# Reshaping a minibinder against a cupin domain

Our target was a cupin type-1 domain-containing protein from Candidatus Magasanikbacteria, possibly just one domain of the full protein. The site was a largely hydrophobic patch of β-strands bordered by loops.

Target sequence: MEDEPFVTTYRFHKDDTKKTRVLESVRVGGVYITRMIIHPKAIVGNVYFKQTNMVFFAQVGQVHATFVQINGGQEKTFQLDPESGIIHIPPNVAFAIKNTQETDSVVVSFSDQPLHDRDDDVSYEVFTS

Starting binder, 63 residues in three helices: DDSREAADVVIRMFERSAEESPPREIIDLAEVMMAAFAPQGGPAGREIQRRLQRYYEYYRRLQ

A model of the two together, with the target as the first chain:
């Protein structure tokens, strides 16, 4: 076999089961990459993680992100766009990300564990409507 | 204002993965992370680039 490296294909798993957003995810090494396509006025999140760290950034468009510290009550809201940089969401900080635009927004995230892990995900209503 | 902290988290994710994954996947991870964060982070993106580039070169030499 050749020792020279070549291309490796990492296929996205696509979750389009909800009409409000499309999630595309893949594992590379021990890191889970998720691209979130959020349709107009839609919300993703309303969860916190018990042990997962996530970083994310807006790739396309603008989003309104709200974070709630579960144990301390601190709450902050950010308007984020591709110029806003990187957000780290530590464990036990609930979040919700809303696309406030009339066109799709795209958010890319990296996490140290798979998202939608039943034992790690806790539903938490950050946005009520 | 927390850009440096976010860069540190990204690097720690990489480092932890490097301890548990085959070197080929770690090289791919470094390339993907460098590409994803370079245009986004300003100072944080450049820091991620710089630190991951060193790891990338190290793991490439092991191949």
């Amino acid at each position: 076999m050749e020792d020279e490296p070549f291309v490796t294909t990492y296929r996205f798993h696509k979750d389009d089961t909800k009409k409000t957003r499309v999630l595309e995810s893949v594992r590379v090494g021990g890191v889970y990459i998720t691209r979130m396509i959020i349709h107009p006025k839609a919300i993703v999140g309303n969860v916190y993680f018990k042990q997962t760290n996530m970083v994310f950034f807006a790739q396309v468009g603008q989003v309104h992100a709200t974070f709630v510290q579960i144990n301390g009550g601190q709450e902050k809201t950010f308007q984020l766009d591709p110029e806003s940089g990187i957000i780290h969401i530590p464990p036990n900080v609930a979040f919700a990300i809303k696309n406030t635009q009339e066109t799709d927004s795209v958010v890319v995230s990296f996490s140290d564990q798979p998202l939608h892990d039943r034992d790690d995900d806790v539903s938490y209503e950050v946005f009520t409507s | 204002d927390d850009s440096r902290e976010a860069a540190d988290v990204v690097i720690r994710m990489f480092e932890r993965s490097a301890e548990e994954s085959p070197p080929r996947e770690i090289i791919d991870l470094a390339e993907v992370m460098m590409a994803a964060f370079a245009p986004q982070g300003g100072p944080a993106g450049r820091e991620i680039q710089r630190r991951l580039q060193r790891y990338y070169e190290y793991y490439r030499r092991l191949q």

The target's strands presented V28, V31, I33, V55, F57, H88 and F110, while its loops supplied Y10, G29, G30, N53, I86 and D112. The binder approached mainly with its first two helices.

Every structure here was computed, and so was every judgment of whether a change helped, hurt or preserved binding; nothing was measured. Each variant was built on the running best and compared with it. Changes always refer to binder residues.

## V9A

We began in helix 1, where the binder's V9 rested against target V55 and H88. With alanine there, the variant came out ahead in the prediction and became the running best. A9 kept only the H88 contact, but binder E5 now lay against that histidine and hydrogen-bonded to it. The smaller side chain probably let the helix settle closer.

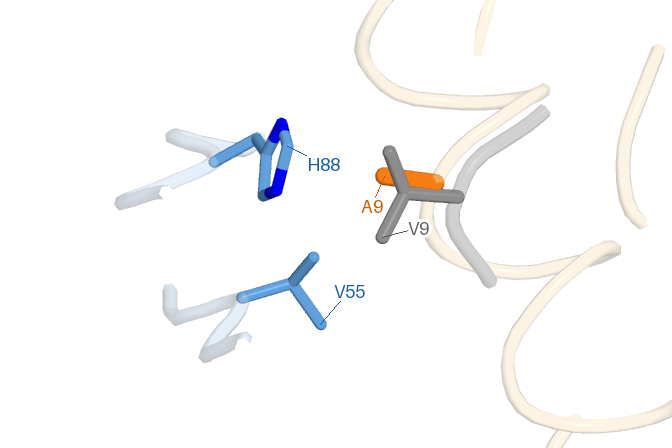
V9A beside target V55 and H88; in close-ups, old side chains are gray, new ones orange and target residues blue. In every panel, a dashed line is a polar contact in that particular model; the text follows the consensus of the predictions, so the two can differ.

## E25L, V32R and A36F

Along helix 2, E25 grazed target Y10, V28 and G29, V32 grazed target I33, and A36 sat against target F110. Changing all three gave a far poorer predicted binder, with no reliable placement on the target. A charge near hydrophobic strands or a bulky ring in alanine's space could have been responsible.

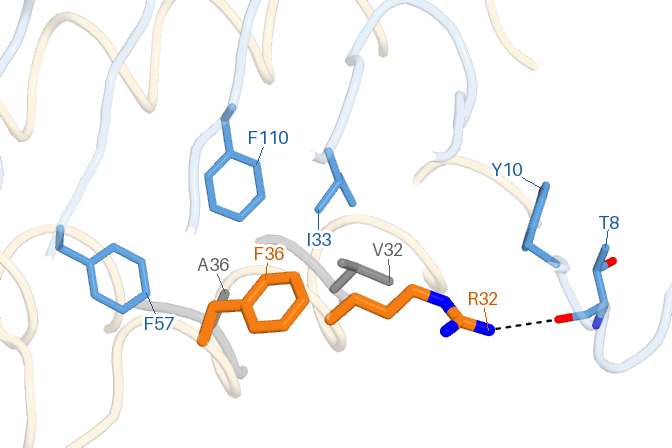
A36F and V32R with target T8, Y10, I33, F57 and F110.

## F37Y, Q40K and I48L

The binder's F37 nestled among target V55, F57, I86 and F110. Q40 touched target F57 and I86, and I48 just reached that same isoleucine. This trio was predicted to be severely damaging, and the binding mode became uncertain. Bringing a hydroxyl and a positive charge onto such an oily surface may have been costly, though neither was tested alone.

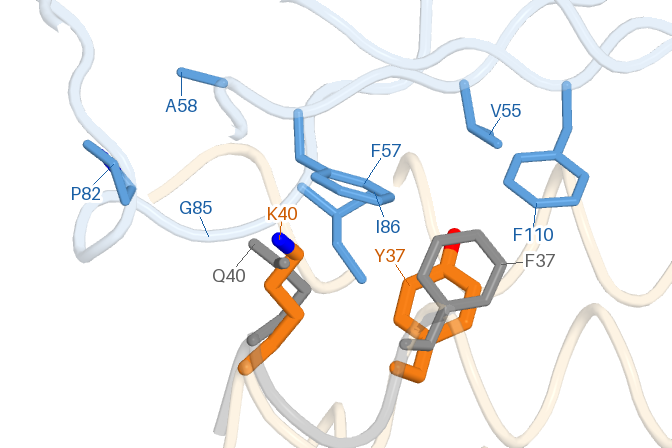
F37Y and Q40K, laid onto the earlier design's pose, near target V55, F57, I86 and F110.

## Q40L

Here the only change was in the loop after helix 2, where glutamine lay across target F57 and I86. The leucine variant scored below the running best and could not be docked with confidence. Hydrophobic neighbours might seem to invite leucine, but its branched shape perhaps fitted less well than the slender, polar-tipped glutamine.

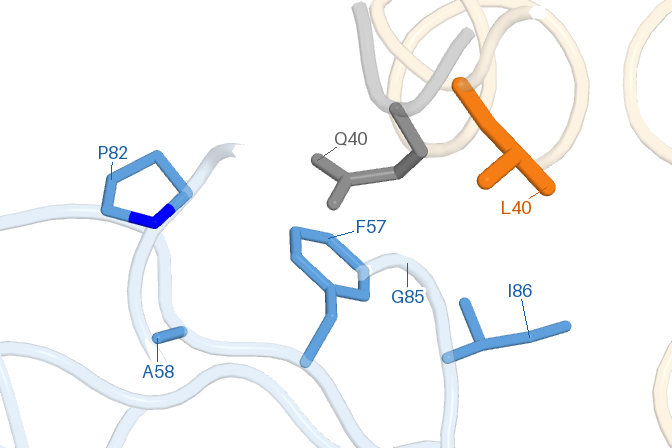
Q40L near target F57, A58, P82, G85 and I86.

## E25I and Q40M

Methionine was next to replace Q40 against target F57 and I86, while isoleucine replaced E25, which skimmed target Y10, V28 and G29. The pair came out behind in the prediction. I25 settled on target V28, but M40 held only I86. Losing target F57 may have outweighed the gain.

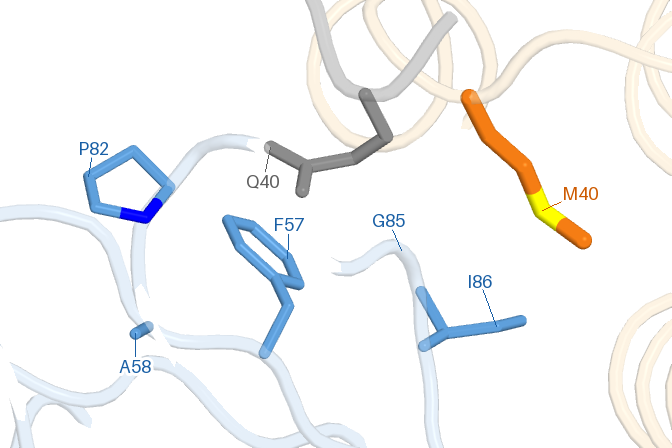
Q40M with target F57, G85 and I86.

## R16M, S17D and A36Y

The binder's R16 formed a salt bridge with target D112, S17 hydrogen-bonded to the backbone of target G30, and A36 met target F110. Their replacement scored far below the running best, leaving no trustworthy complex. Methionine cannot form a salt bridge, aspartate could repel target D112, and tyrosine needs much more room than alanine. Any of these might have contributed.

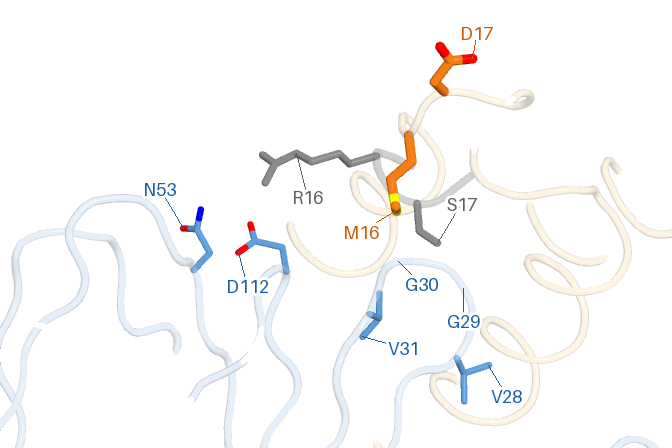
S17D and R16M, laid onto the earlier design's pose, near target G30, N53 and D112.

## M13K, R16K and F37M

The binder's M13 reached target V31, N53, F110, S111 and D112. R16 paired with that aspartate, and F37 sat among target V55, F57, I86 and F110. This variant fell far behind in the prediction and lacked a dependable pose. Lysine preserved the charge at 16, so the likelier problems were burying a charge at 13 and losing the ring at 37.

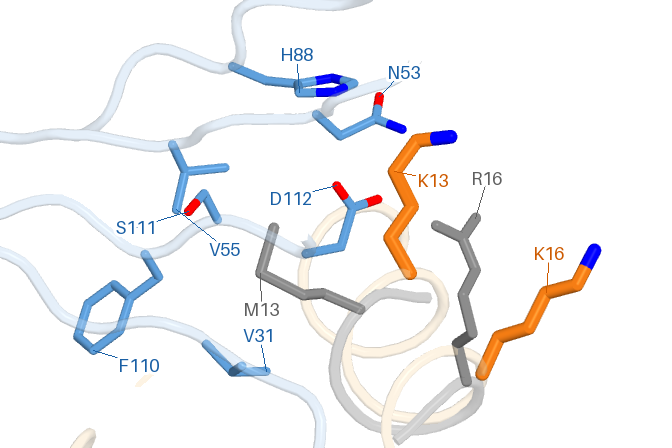
M13K and R16K with target V31, N53, F110, S111 and D112.

## S21G and A44L

In the loop after helix 1, S21 touched target G29 and hydrogen-bonded to the backbone of target G30. A44, in helix 3, had no consistent partner. Together the changes made a poorer predicted binder. Neither new residue held on to the target, and glycine may have both removed an attachment and loosened the loop.

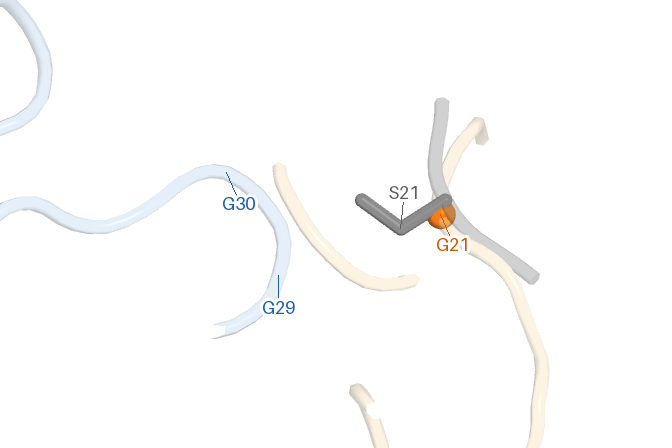
S21G beside target G29 and G30.

## R16Q and L29I

These changes took the charge from R16, partner of target D112, and reshaped L29, which lay on target V28 and V31. They were predicted to be damaging. I29 kept both valine contacts, but Q16 only brushed the aspartate, and binder M13 lost target N53. The missing salt bridge seemed the most likely cause.

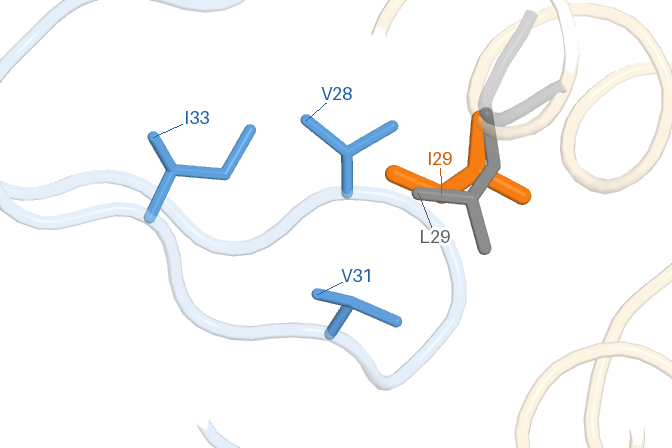
L29I against target V28, V31 and I33.

## E20R and G41P

Neither E20, in helix 1, nor G41, in the loop after helix 2, had a lasting contact with the target. The variant came out far ahead in the prediction, and both changes were carried forward. P41 rested on target E83 and G85, and binder V32 gained target F110. Proline plausibly stiffened the loop while adding contact surface. R20 found no regular partner, although it could have helped through overall charge.

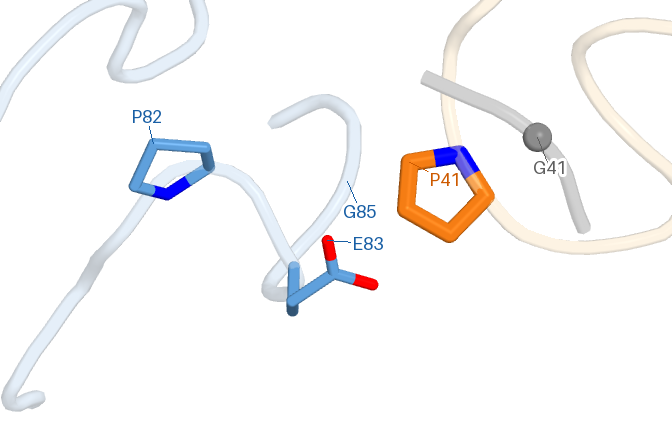
G41P beside target P82, E83 and G85.

## E5Q, A36L and Q63H

The binder's E5 hydrogen-bonded to target H88, A36 now touched target F57 and F110, and the terminal Q63 was free. Replacing them was predicted to be highly damaging. Q5 let go of the histidine, L36 traded target F57 for I33, and binder V32 lost target F110. H63 remained free. Leucine may have wedged helix 2 away just as helix 1 lost a hydrogen bond.

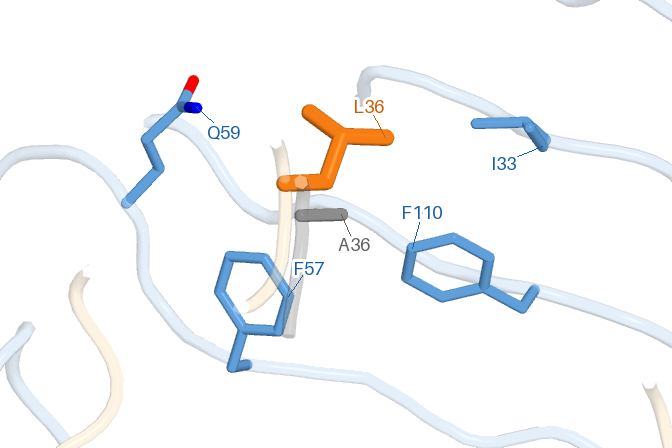
A36L among target I33, F57, Q59 and F110.

## Q40L beside P41

Leucine again replaced the glutamine lying on target F57 and I86, this time with the binder's proline next door. The variant scored far below the running best, again with no convincing placement. The same single change had now lost in two backgrounds, suggesting a real preference for glutamine over leucine in the model.

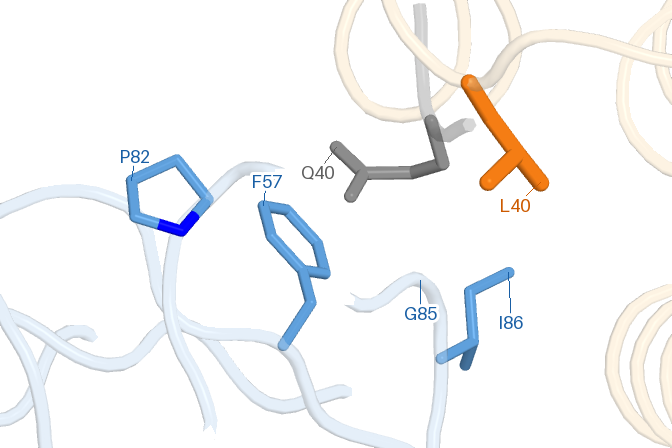
Q40L near target F57, P82, G85 and I86.

## E5A, Q40L and G45A

This variant changed E5, bonded to target H88, along with Q40, on target F57 and I86, and G45, which had no regular contact. It was a much poorer predicted binder. L40 retained both partners this time, while A5 only grazed target H88 and A45 grazed target I86. Elsewhere, binder V32 lost target F110, A36 lost target F57, and F37 lost target V55, as though helix 2 had been nudged out of its seat.

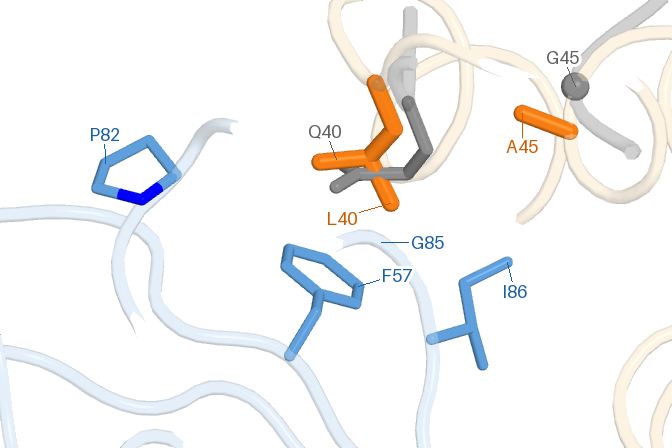
Q40L and G45A with target F57, P82, G85 and I86.

## A6I, E19R and R54P

The binder's A6 touched target I86, whereas E19 in helix 1 and R54 in helix 3 made no persistent contact. The variant scored above the running best, and all three changes were kept. I6 stayed on target I86, binder M13 picked up target D112, and binder M33 reached target V31. A larger hydrophobic side chain at 6 may have filled the space better. R19 and P54 stayed off the target, so contacts did not explain their roles, and proline ordinarily disrupts helices.

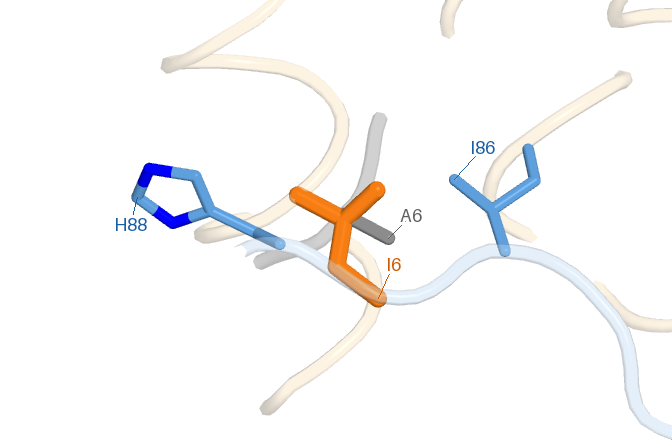
A6I beside target I86 and H88.

## M13R and D28S

The binder's M13 spanned target V31, N53, F110, S111 and D112, while D28 leaned on target Y10 and hydrogen-bonded to it. This pair came out far behind in the prediction, with no credible pose. As with lysine, a charge at 13 probably suited the hydrophobic neighbours poorly, despite the nearby aspartate. Serine may also have been too short to reach the tyrosine.

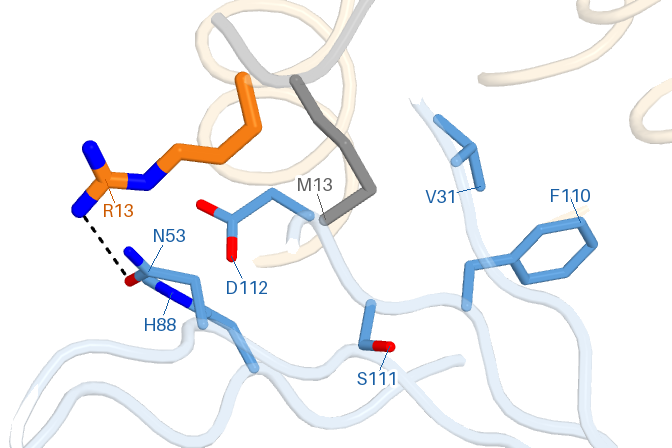
M13R among target V31, N53, F110, S111 and D112.

## E5A and L29M

Alanine replaced E5, the partner of target H88, and methionine replaced L29 on target V28 and V31. The result scored below the running best. M29 added target G29 and G30, binder R20 hydrogen-bonded to the backbone of target G30 and D112, and binder S21 bonded to the G30 backbone too. However, A5 left the histidine, binder M13 lost target D112, and binder V32 lost target F110. The new contacts apparently did not compensate.

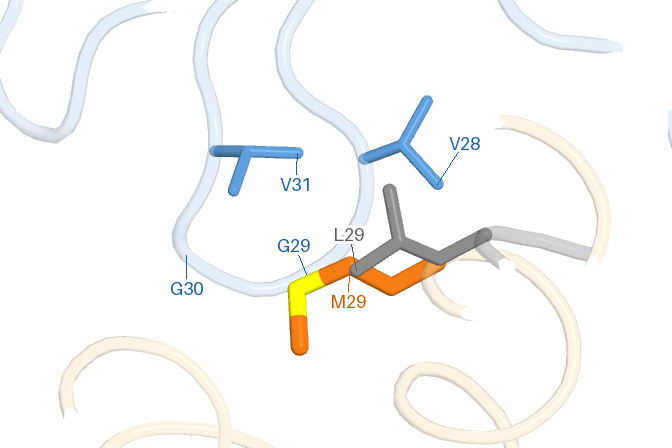
L29M with target V28, G29, G30 and V31.

## I11V, V32I and Q49V

Of these binder residues, only V32 consistently met the target, at F110. The changes were predicted to be tolerated, with no clear gain, so the running best stood. I32 added target V28, and binder E25 hydrogen-bonded to the backbone of target G29, while V11 and V49 stayed clear. There seemed to be room for one more carbon at 32.

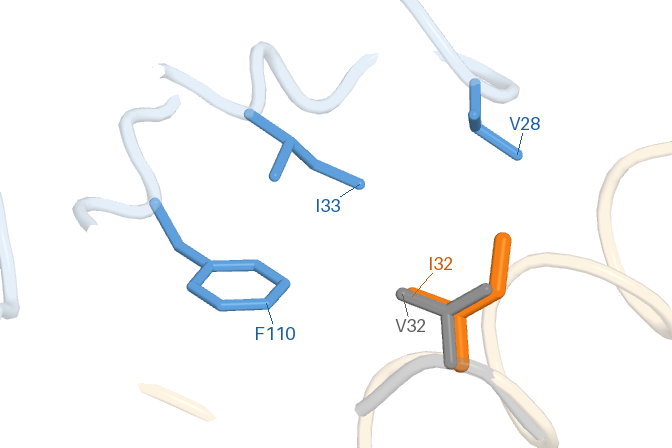
V32I with target V28, I33 and F110.

## I6W and D28L

The binder's I6 lay on target I86, and D28 held target Y10 through packing and a hydrogen bond. Changing both produced a far poorer predicted binder whose position was uncertain. Tryptophan may have overfilled the space at 6, and leucine could not accept the tyrosine's hydrogen bond. Their effects could not be separated.

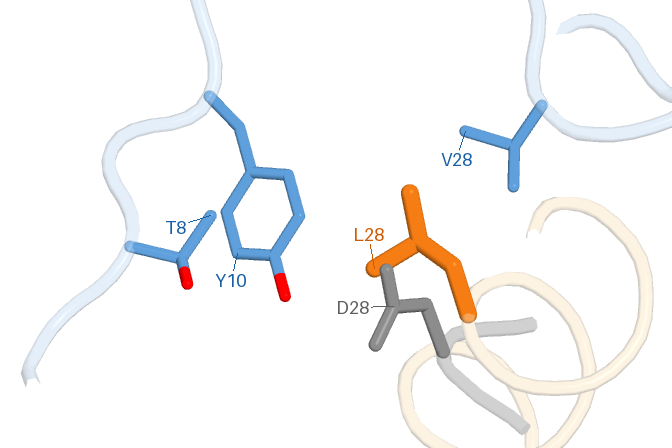
D28L near target T8, Y10 and V28.

## E25M and V32I

The binder's E25 now rested on target G29, and V32 on target F110. This variant scored about level with the running best and was not adopted. Both new side chains kept those partners and added target V28, while binder M33 lost target V31. The packing may simply have been redistributed.

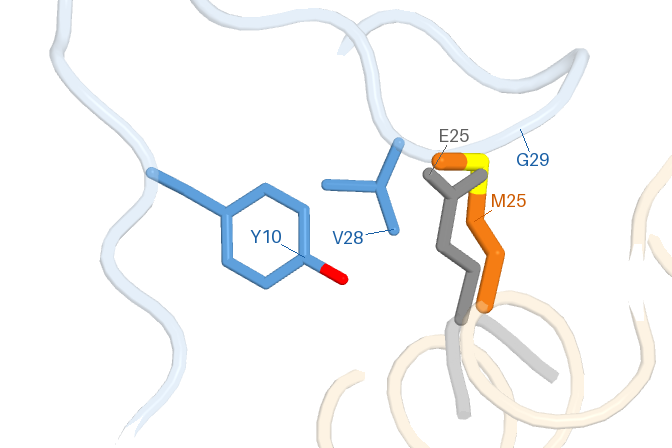
E25M near target Y10, V28 and G29.

## The final design and what the predictions favor

The overall best carried A6I, V9A, E19R, E20R, G41P and R54P. It was a far better predicted binder than the start, with a confidently modelled interface.

Final sequence: DDSREIADAVIRMFERSARRSPPREIIDLAEVMMAAFAPQPGPAGREIQRRLQPYYEYYRRLQ

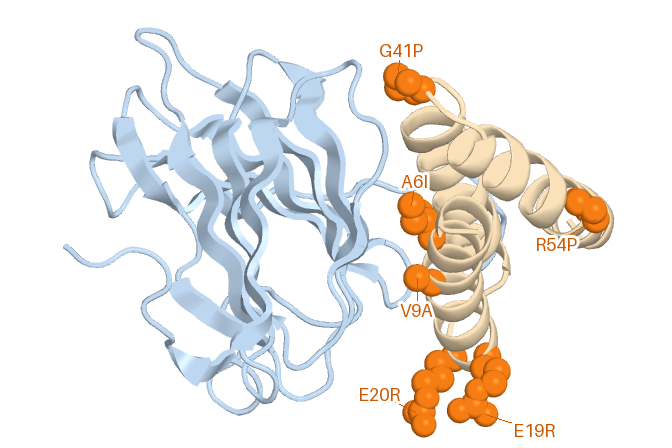
The final complex, with the target pale blue, the binder pale orange and side chains that differ from the start as orange spheres.

The predictions favored a hydrophobic centre: binder M13 against target V31 and F110, L29 on target V28 and V31, M33 on target V31 and F110, and F37 among target V55, F57, I86 and F110. Size mattered around it. Alanine was favored at binder position 9 and apparently at 36, while isoleucine fitted at 6, and either valine or isoleucine at 32.

At the rim, the favored designs kept binder E5 bonded to target H88, R16 paired with target D112, D28 bonded to target Y10, and serines 17 and 21 beside target G30 and G29. In the binder's loop after helix 2, they had glutamine at 40 and proline at 41.

The predictions argued against a charge at binder position 13, bulk at 36, leucine at 40, and trading polar rim contacts for extra packing. Apart from V9A and Q40L, these lessons came from combined changes, so the credit due to any one position remained an inference.